Side-chain swaps in a minibinder against a Klebsiella aerogenes excisionase family protein

Target, the excisionase family protein: MSKNSHVDEYEWVLPNGLGGLEGRMGLSERQIKEYRKWTWIEGIHFKRYSPNPNASGGKMTLWYNYTLINRLIGDA

Starting minibinder, 75 residues: SKEEEKEQRKQIKKLLRVVGKRGNPATAAEYTRLFIQNNPELSIRLLREFVEKNRDFFLSNPVYKAVYDVLEEYN

Predicted complex (target, then binder):
Amino acid sequence: MSKNSHVDEYEWVLPNGLGGLEGRMGLSERQIKEYRKWTWIEGIHFKRYSPNPNASGGKMTLWYNYTLINRLIGDA
Amino acid sequence: SKEEEKEQRKQIKKLLRVVGKRGNPATAAEYTRLFIQNNPELSIRLLREFVEKNRDFFLSNPVYKAVYDVLEEYN
């Protein structure tokens, strides 16, 4: 049997688009890059996801944990 | 591989630094679970190495105790 039952759900979003991180939080591409470098942790605040099988060429899409990013920024 | 291990050790150091700055044991536990789930085999093994070499450090602070306790769930 699995470990915990989490009732909380993480909302994972793309960086762009109306419902994306930039639009919802007012962050620029440059700000997002800086946060990835210094503040956010891969696996936690963002992760690499490639729905296509031929990802060896480096075509990775980054998805962002809006729930945790919003919590982190909102608590500042 | 050795390249993957080197990179993962860097990410573990980042995790420990970030949770230390936040100072919240519940956040440390949540972050550690997500971190392990993202790369379970390598994360568990390498985190255990950090803990074993630095037990007093991990057990002396509630934040790092939270990291320790999450890791123990995988024993």
């Amino acid at each position: 049997m699995s470990k915990n039952s989490h009732v909380d759900e993480y909302e994972w979003v793309l960086p762009n688009g109306l419902g994306g991180l930039e639009g919802r939080m007012g962050l620029s591409e440059r700000q997002i890059k800086e946060y990835r470098k210094w503040t956010w942790i891969e696996g936690i605040h963002f992760k690499r996801y490639s729905p296509n099988p031929n990802a060896s060429g480096g075509k990775m899409t980054l998805w962002y944990n809006y729930t945790l990013i919003n919590r982190l920024i909102g608590d500042a | 591989s050795k390249e993957e291990e080197k990179e993962q050790r860097k990410q573990i150091k980042k995790l420990l630094r970030v949770v230390g700055k936040r100072g919240n044991p519940a956040t440390a536990a949540e972050y550690t679970r997500l971190f392990i789930q993202n790369n379970p085999e390598l994360s568990i093994r390498l985190l255990r190495e950090f803990v074993e070499k630095n037990r007093d450090f991990f057990l002396s602070n509630p934040v790092y105790k939270a990291v320790y306790d999450v890791l123990e769930e995988y024993n």

The site centres on a target loop carrying Ile41, Glu42, Gly43 and Ile44, flanked by Tyr10 and by helices bearing Arg36 to Thr39 and Leu68 to Asp75. From binder helix 1, Lys14 hydrogen-bonds to the backbone of target Arg36, Lys37 and Trp40, while Val18 rests on target Ile41 and Arg22 on target Leu72. Binder helix 2 contributes Glu30, Tyr31, Leu34, Phe35 and Asn38.

All structures and outcomes here come from computation, and none from an assay. Each variant makes one or more swaps in the current lead, the best binder so far.

1. F35M, in helix 2, leaves predicted affinity about the same. The phenylalanine ring lies against target Ile41, whereas methionine only grazes the loop from Ile41 to Ile44. Binder Gln11 gains a hydrogen bond to the backbone of target Glu42, which may compensate. The starting design remains the current lead.

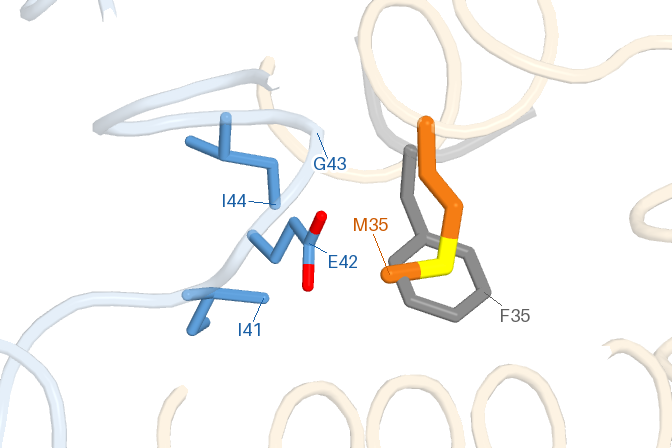
F35M beside target Ile41 to Ile44, with the old side chain in gray, the new one in orange and target residues in blue. Dashes in these pictures mark polar contacts in a single prediction; only those that persist from model to model count as bonds in the text.

2. With Y31V, in helix 2, computed binding goes down. Tyrosine spans target Ile41, Ile44 and His45 and hydrogen-bonds to the histidine, but the short valine reaches only Ile44. New contacts elsewhere, including binder Leu15 against target Ile41, apparently cannot replace the ring, and the swap is dropped.

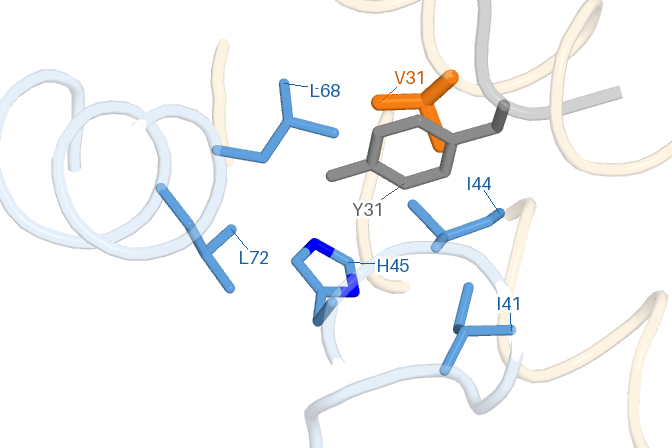
Y31V with target Ile41, Ile44 and His45.

3. Y31M is expected to reduce affinity. Methionine is longer than valine but also lacks tyrosine's flat face and hydroxyl. This variant cannot be placed reliably on the target, so its contacts are unknown. Together, the two swaps suggest that hydrophobicity alone is not enough here, and the binder keeps Tyr31.

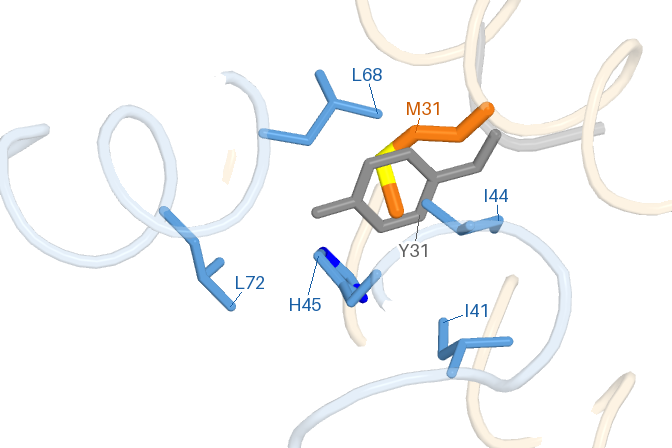
Y31M with target Ile41, Ile44 and His45.

4. R33S, in helix 2, makes no appreciable difference to computed binding. Neither arginine nor serine holds a lasting contact with the target, which probably explains why losing both length and charge is tolerated. The current lead is unchanged.

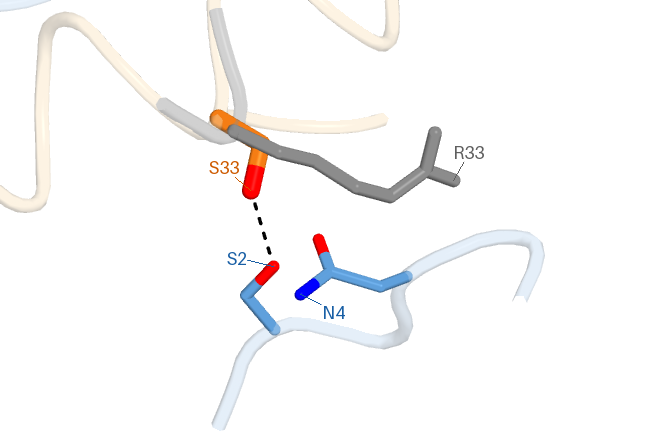
R33S with target Ser2 and Asn4.

5. For E30Q, in helix 2, predicted affinity is lower. Glutamate forms a hydrogen bond with target Tyr10 and a salt bridge with target Arg71. Glutamine, similar in shape but neutral, keeps only the hydrogen bond. This points to the negative charge as useful, and binder Glu30 stays.

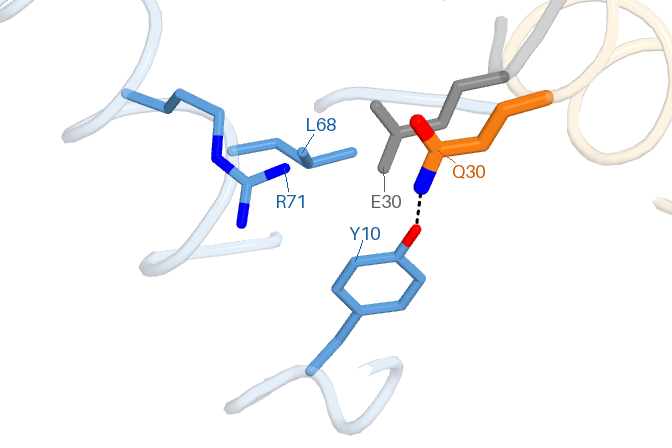
E30Q with target Tyr10, Leu68 and Arg71.

6. Combining L15F, Y31L and L34A sends computed binding down sharply. In the current lead, Leu15 in helix 1 brushes target Ile41 and Ile44, Tyr31 covers both, and Leu34 lies against target Tyr10 and Ile44. The variant has no dependable modelled position and is discarded. Shrinking two helix 2 side chains plausibly strips away hydrophobic packing, though no single swap can be blamed.

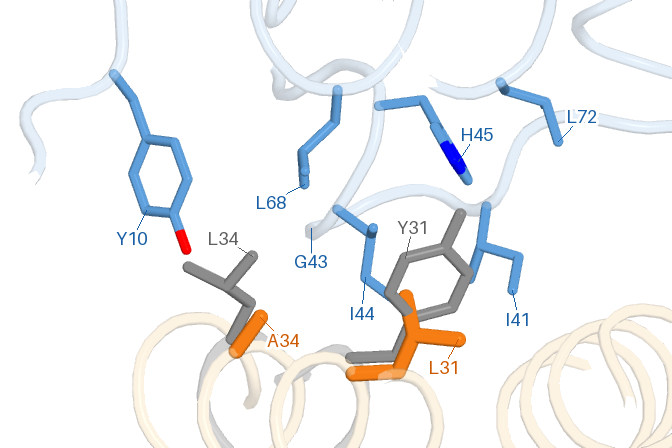
Y31L and L34A overlaid on the earlier design's pose, with target Tyr10, Ile41, Ile44 and His45.

7. K14A, L15R and E30D together give much lower predicted affinity, and none is kept. How this variant sits is uncertain, so only the old contacts offer clues. Alanine cannot make the hydrogen bonds that binder Lys14 donates to the target backbone, arginine brings charge to a position beside the target's isoleucines, and aspartate may be too short for target Tyr10 and Arg71.

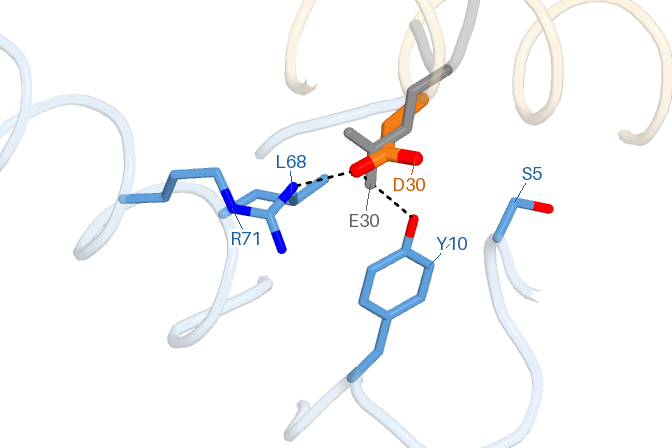
E30D with target Tyr10, Leu68 and Arg71.

8. The set R33K, L34A and Y74F is expected to reduce affinity greatly. No trustworthy complex emerges, and the current lead stands. Binder Arg33 and Tyr74, the latter in helix 5, have no stable target contacts and change conservatively. Suspicion therefore falls on losing the leucine against target Tyr10 and Ile44, although L34A is not tested alone.

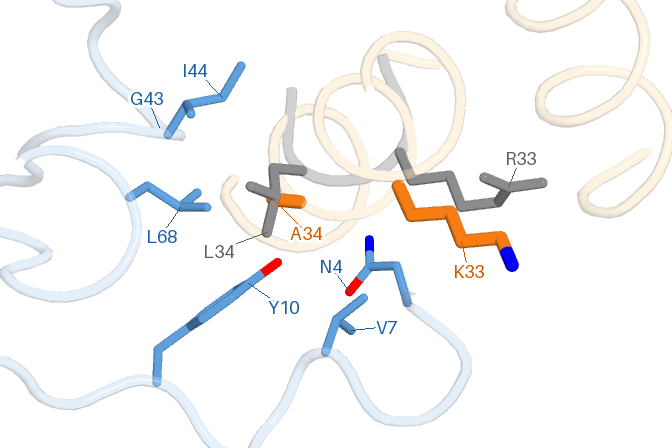
L34A and R33K with target Asn4, Val7, Tyr10 and Ile44.

9. With L15D, R22L and E30L, computed binding falls steeply. The swaps put an acid near target Ile41 and Ile44, replace the arginine resting on target Leu72, and remove the carboxylate that pairs with target Arg71. The last echoes E30Q, but the variant's placement is unresolved and the effects cannot be separated. It is set aside.

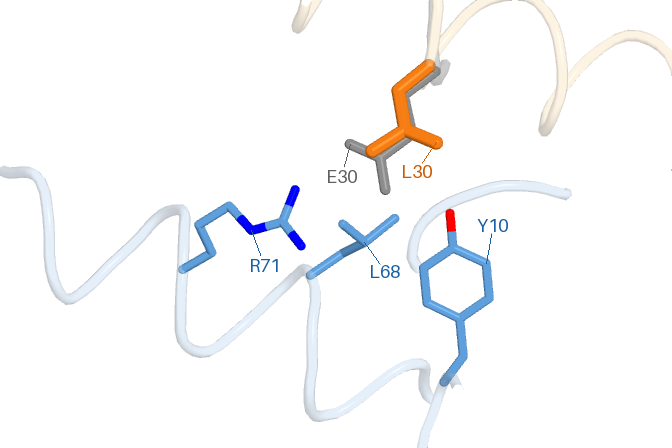
E30L overlaid on the earlier design's pose, with target Tyr10, Leu68 and Arg71.

10. For G20K, L34M and N39K together, predicted affinity is higher. Binder Met34 keeps leucine's contacts with target Tyr10 and Ile44 and also reaches Leu68. Binder Lys20, in helix 1, has no lasting partner, and Lys39, in the loop after helix 2, just skims target Glu42. Elsewhere, binder Gln11 bonds to that glutamate's backbone and Lys14 meets target Trp38, while Arg22 leaves target Leu72 for Arg71. Binder Tyr31 loses its contact with target Ile41 and its hydrogen bond to His45, so neither seems essential. The longer, flexible methionine is a plausible source of the gain, but its share is not isolated. All three swaps enter the current lead.

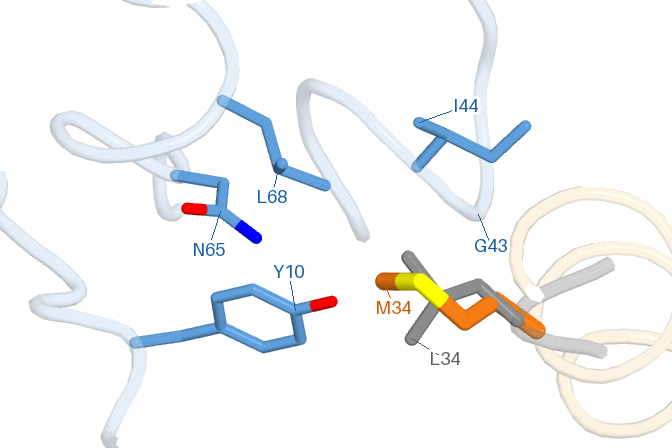
L34M with target Tyr10, Ile44 and Leu68.

11. After V18G, in helix 1, computed binding holds roughly steady. Glycine gives up valine's packing against target Ile41, and binder Lys14 loses its contact with target Trp38 and its bond to the Lys37 backbone. The contacts do not explain why this costs so little. The current lead retains Val18.

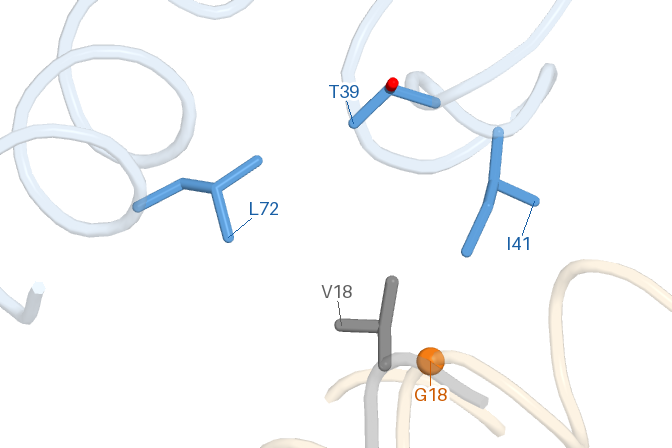
V18G with target Thr39, Ile41 and Leu72.

12. R17E, V18A and M34S make predicted affinity far lower. The variant finds no clear seat on the target and is dropped. Binder Arg17, in helix 1, only lightly touches target Trp38, and position 18 has just tolerated glycine. A small polar serine in place of the methionine spanning target Tyr10, Ile44 and Leu68 is thus a likely cause, though the charge reversal could also matter.

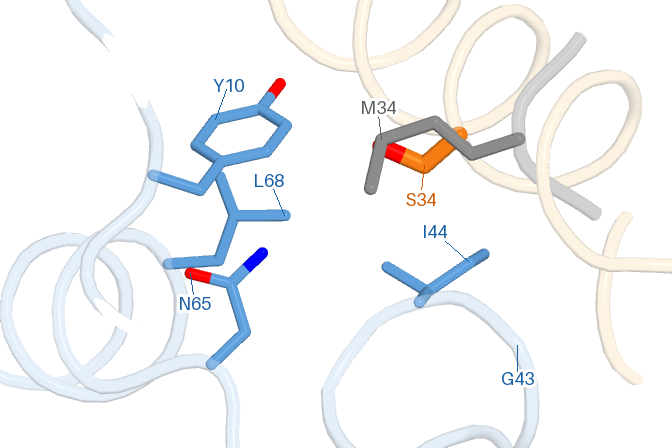
M34S with target Tyr10, Ile44 and Leu68.

13. With Y31M, F35Y and N38Y, all in helix 2, computed binding goes down by a wide margin. Binder Tyr38 reaches well beyond asparagine's contact with target Gly43, packing against Glu42 and Lys47 and hydrogen-bonding to Glu42 and the Arg48 backbone. However, binder Met31 keeps target Ile44 but loses Leu68, and position 35 shifts from target Ile41 to Ile44. Y31M was unfavorable alone and may account for part of the loss. Added contacts do not guarantee a better design, and this one is not kept.

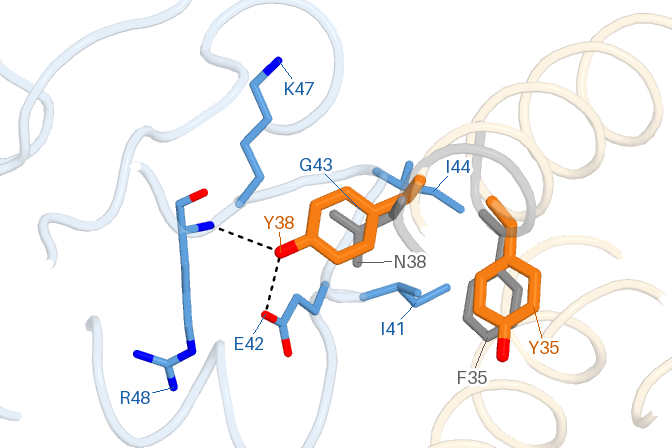
N38Y and F35Y with target Ile41 to Ile44, Lys47 and Arg48.

14. Q11F, E30R and M34N are expected to reduce affinity substantially. Phenylalanine at helix 1 position 11 has no side-chain donor for the target Glu42 backbone, arginine would face the like charge of target Arg71, and asparagine is a polar substitute in a hydrophobic patch. These remain inferences, since the modelled arrangement is unreliable. The current lead stays.

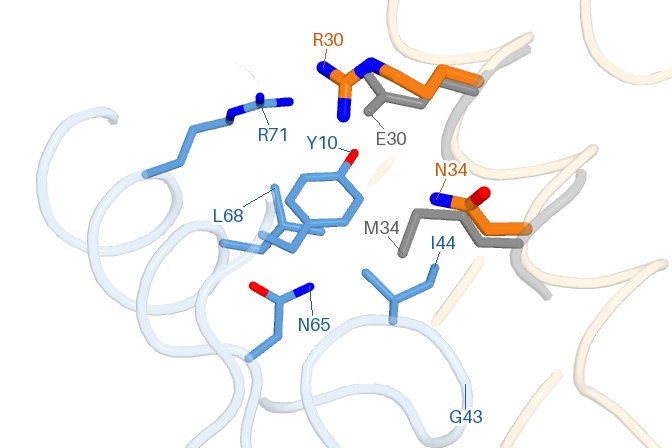
M34N and E30R overlaid on the earlier design's pose, with target Tyr10, Ile44, Leu68 and Arg71.

15. For L15D alone, predicted affinity is much lower. Leucine makes only glancing contact with target Ile41 and Ile44, yet the aspartate variant cannot be positioned with confidence. Burying a charge beside those residues may be costly, or leucine may support the binder's own helices. The swap is rejected, and it could explain much of variant 9.

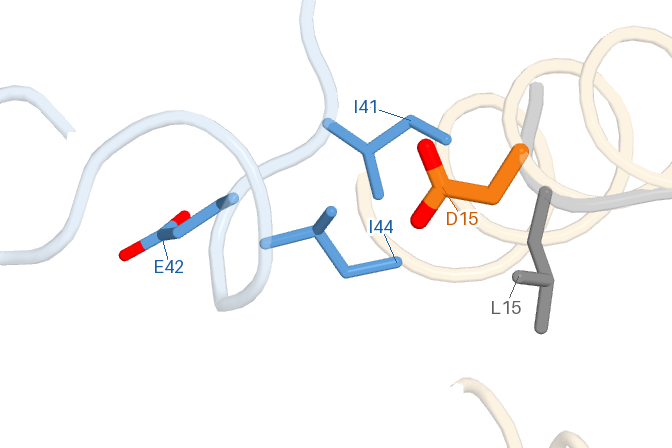
L15D overlaid on the earlier design's pose, with target Ile41, Glu42 and Ile44.

16. With Q11D, computed binding goes up. The local contacts do not explain this, because aspartate loses glutamine's bond to the target Glu42 backbone and sits near that residue's like charge. The benefit may be indirect: binder Lys39 now forms a salt bridge with target Glu42, and binder Asn38 packs against it. The swap joins the current lead.

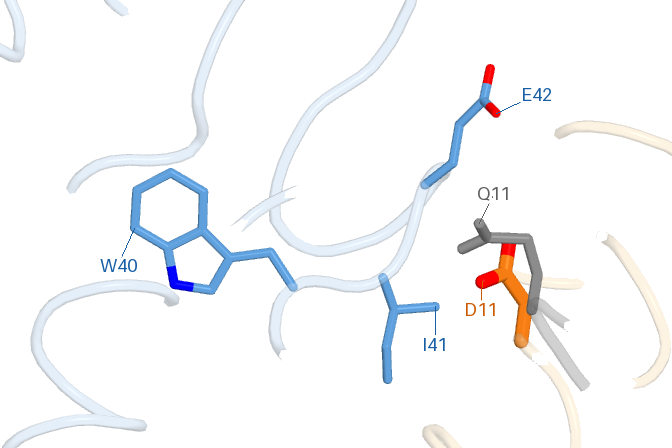
Q11D with target Trp40, Ile41 and Glu42.

The best design overall is variant 16, carrying Q11D, G20K, L34M and N39K. Its predicted affinity is far higher than that of the start, and its interface is modelled with confidence.

Final sequence: SKEEEKEQRKDIKKLLRVVKKRGNPATAAEYTRMFIQNKPELSIRLLREFVEKNRDFFLSNPVYKAVYDVLEEYN

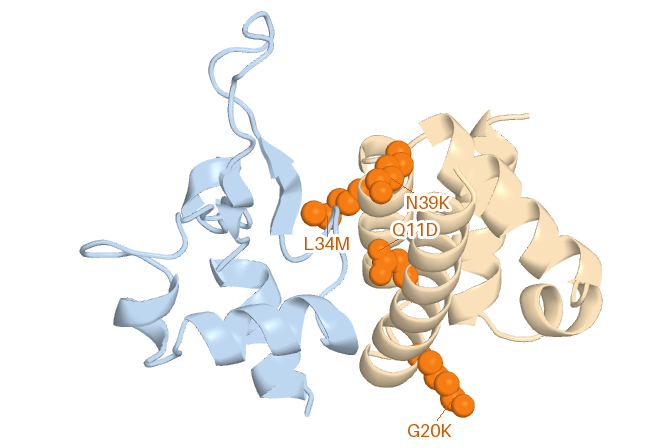
The whole final complex, with the target in pale blue, the binder in pale orange and side chains that differ from the start as orange spheres.

The predictions favor a binder whose helix 2 covers target Tyr10, Ile44 and Leu68 with large side chains: tyrosine at 31 and a long hydrophobic residue at 34, methionine in the best design. They prefer glutamate to glutamine at 30, although in the final model it bonds only to target Tyr10, with binder Tyr31 hydrogen-bonding to target Arg71. Binder Val18 and Phe35 cover target Ile41, but tolerate glycine and methionine respectively.

Around this core, the favored design uses basic residues, none tested by a single swap. Binder Lys10 and Lys14 bond to the target backbone around Lys37 and lie against Trp38, Arg22 pairs with target Asp75, and Lys39 pairs with target Glu42 once position 11 is aspartate. The predictions argue against aspartate at 15 and against losing the ring at 31. Less directly, from combined swaps, they also discourage small or polar residues at 34.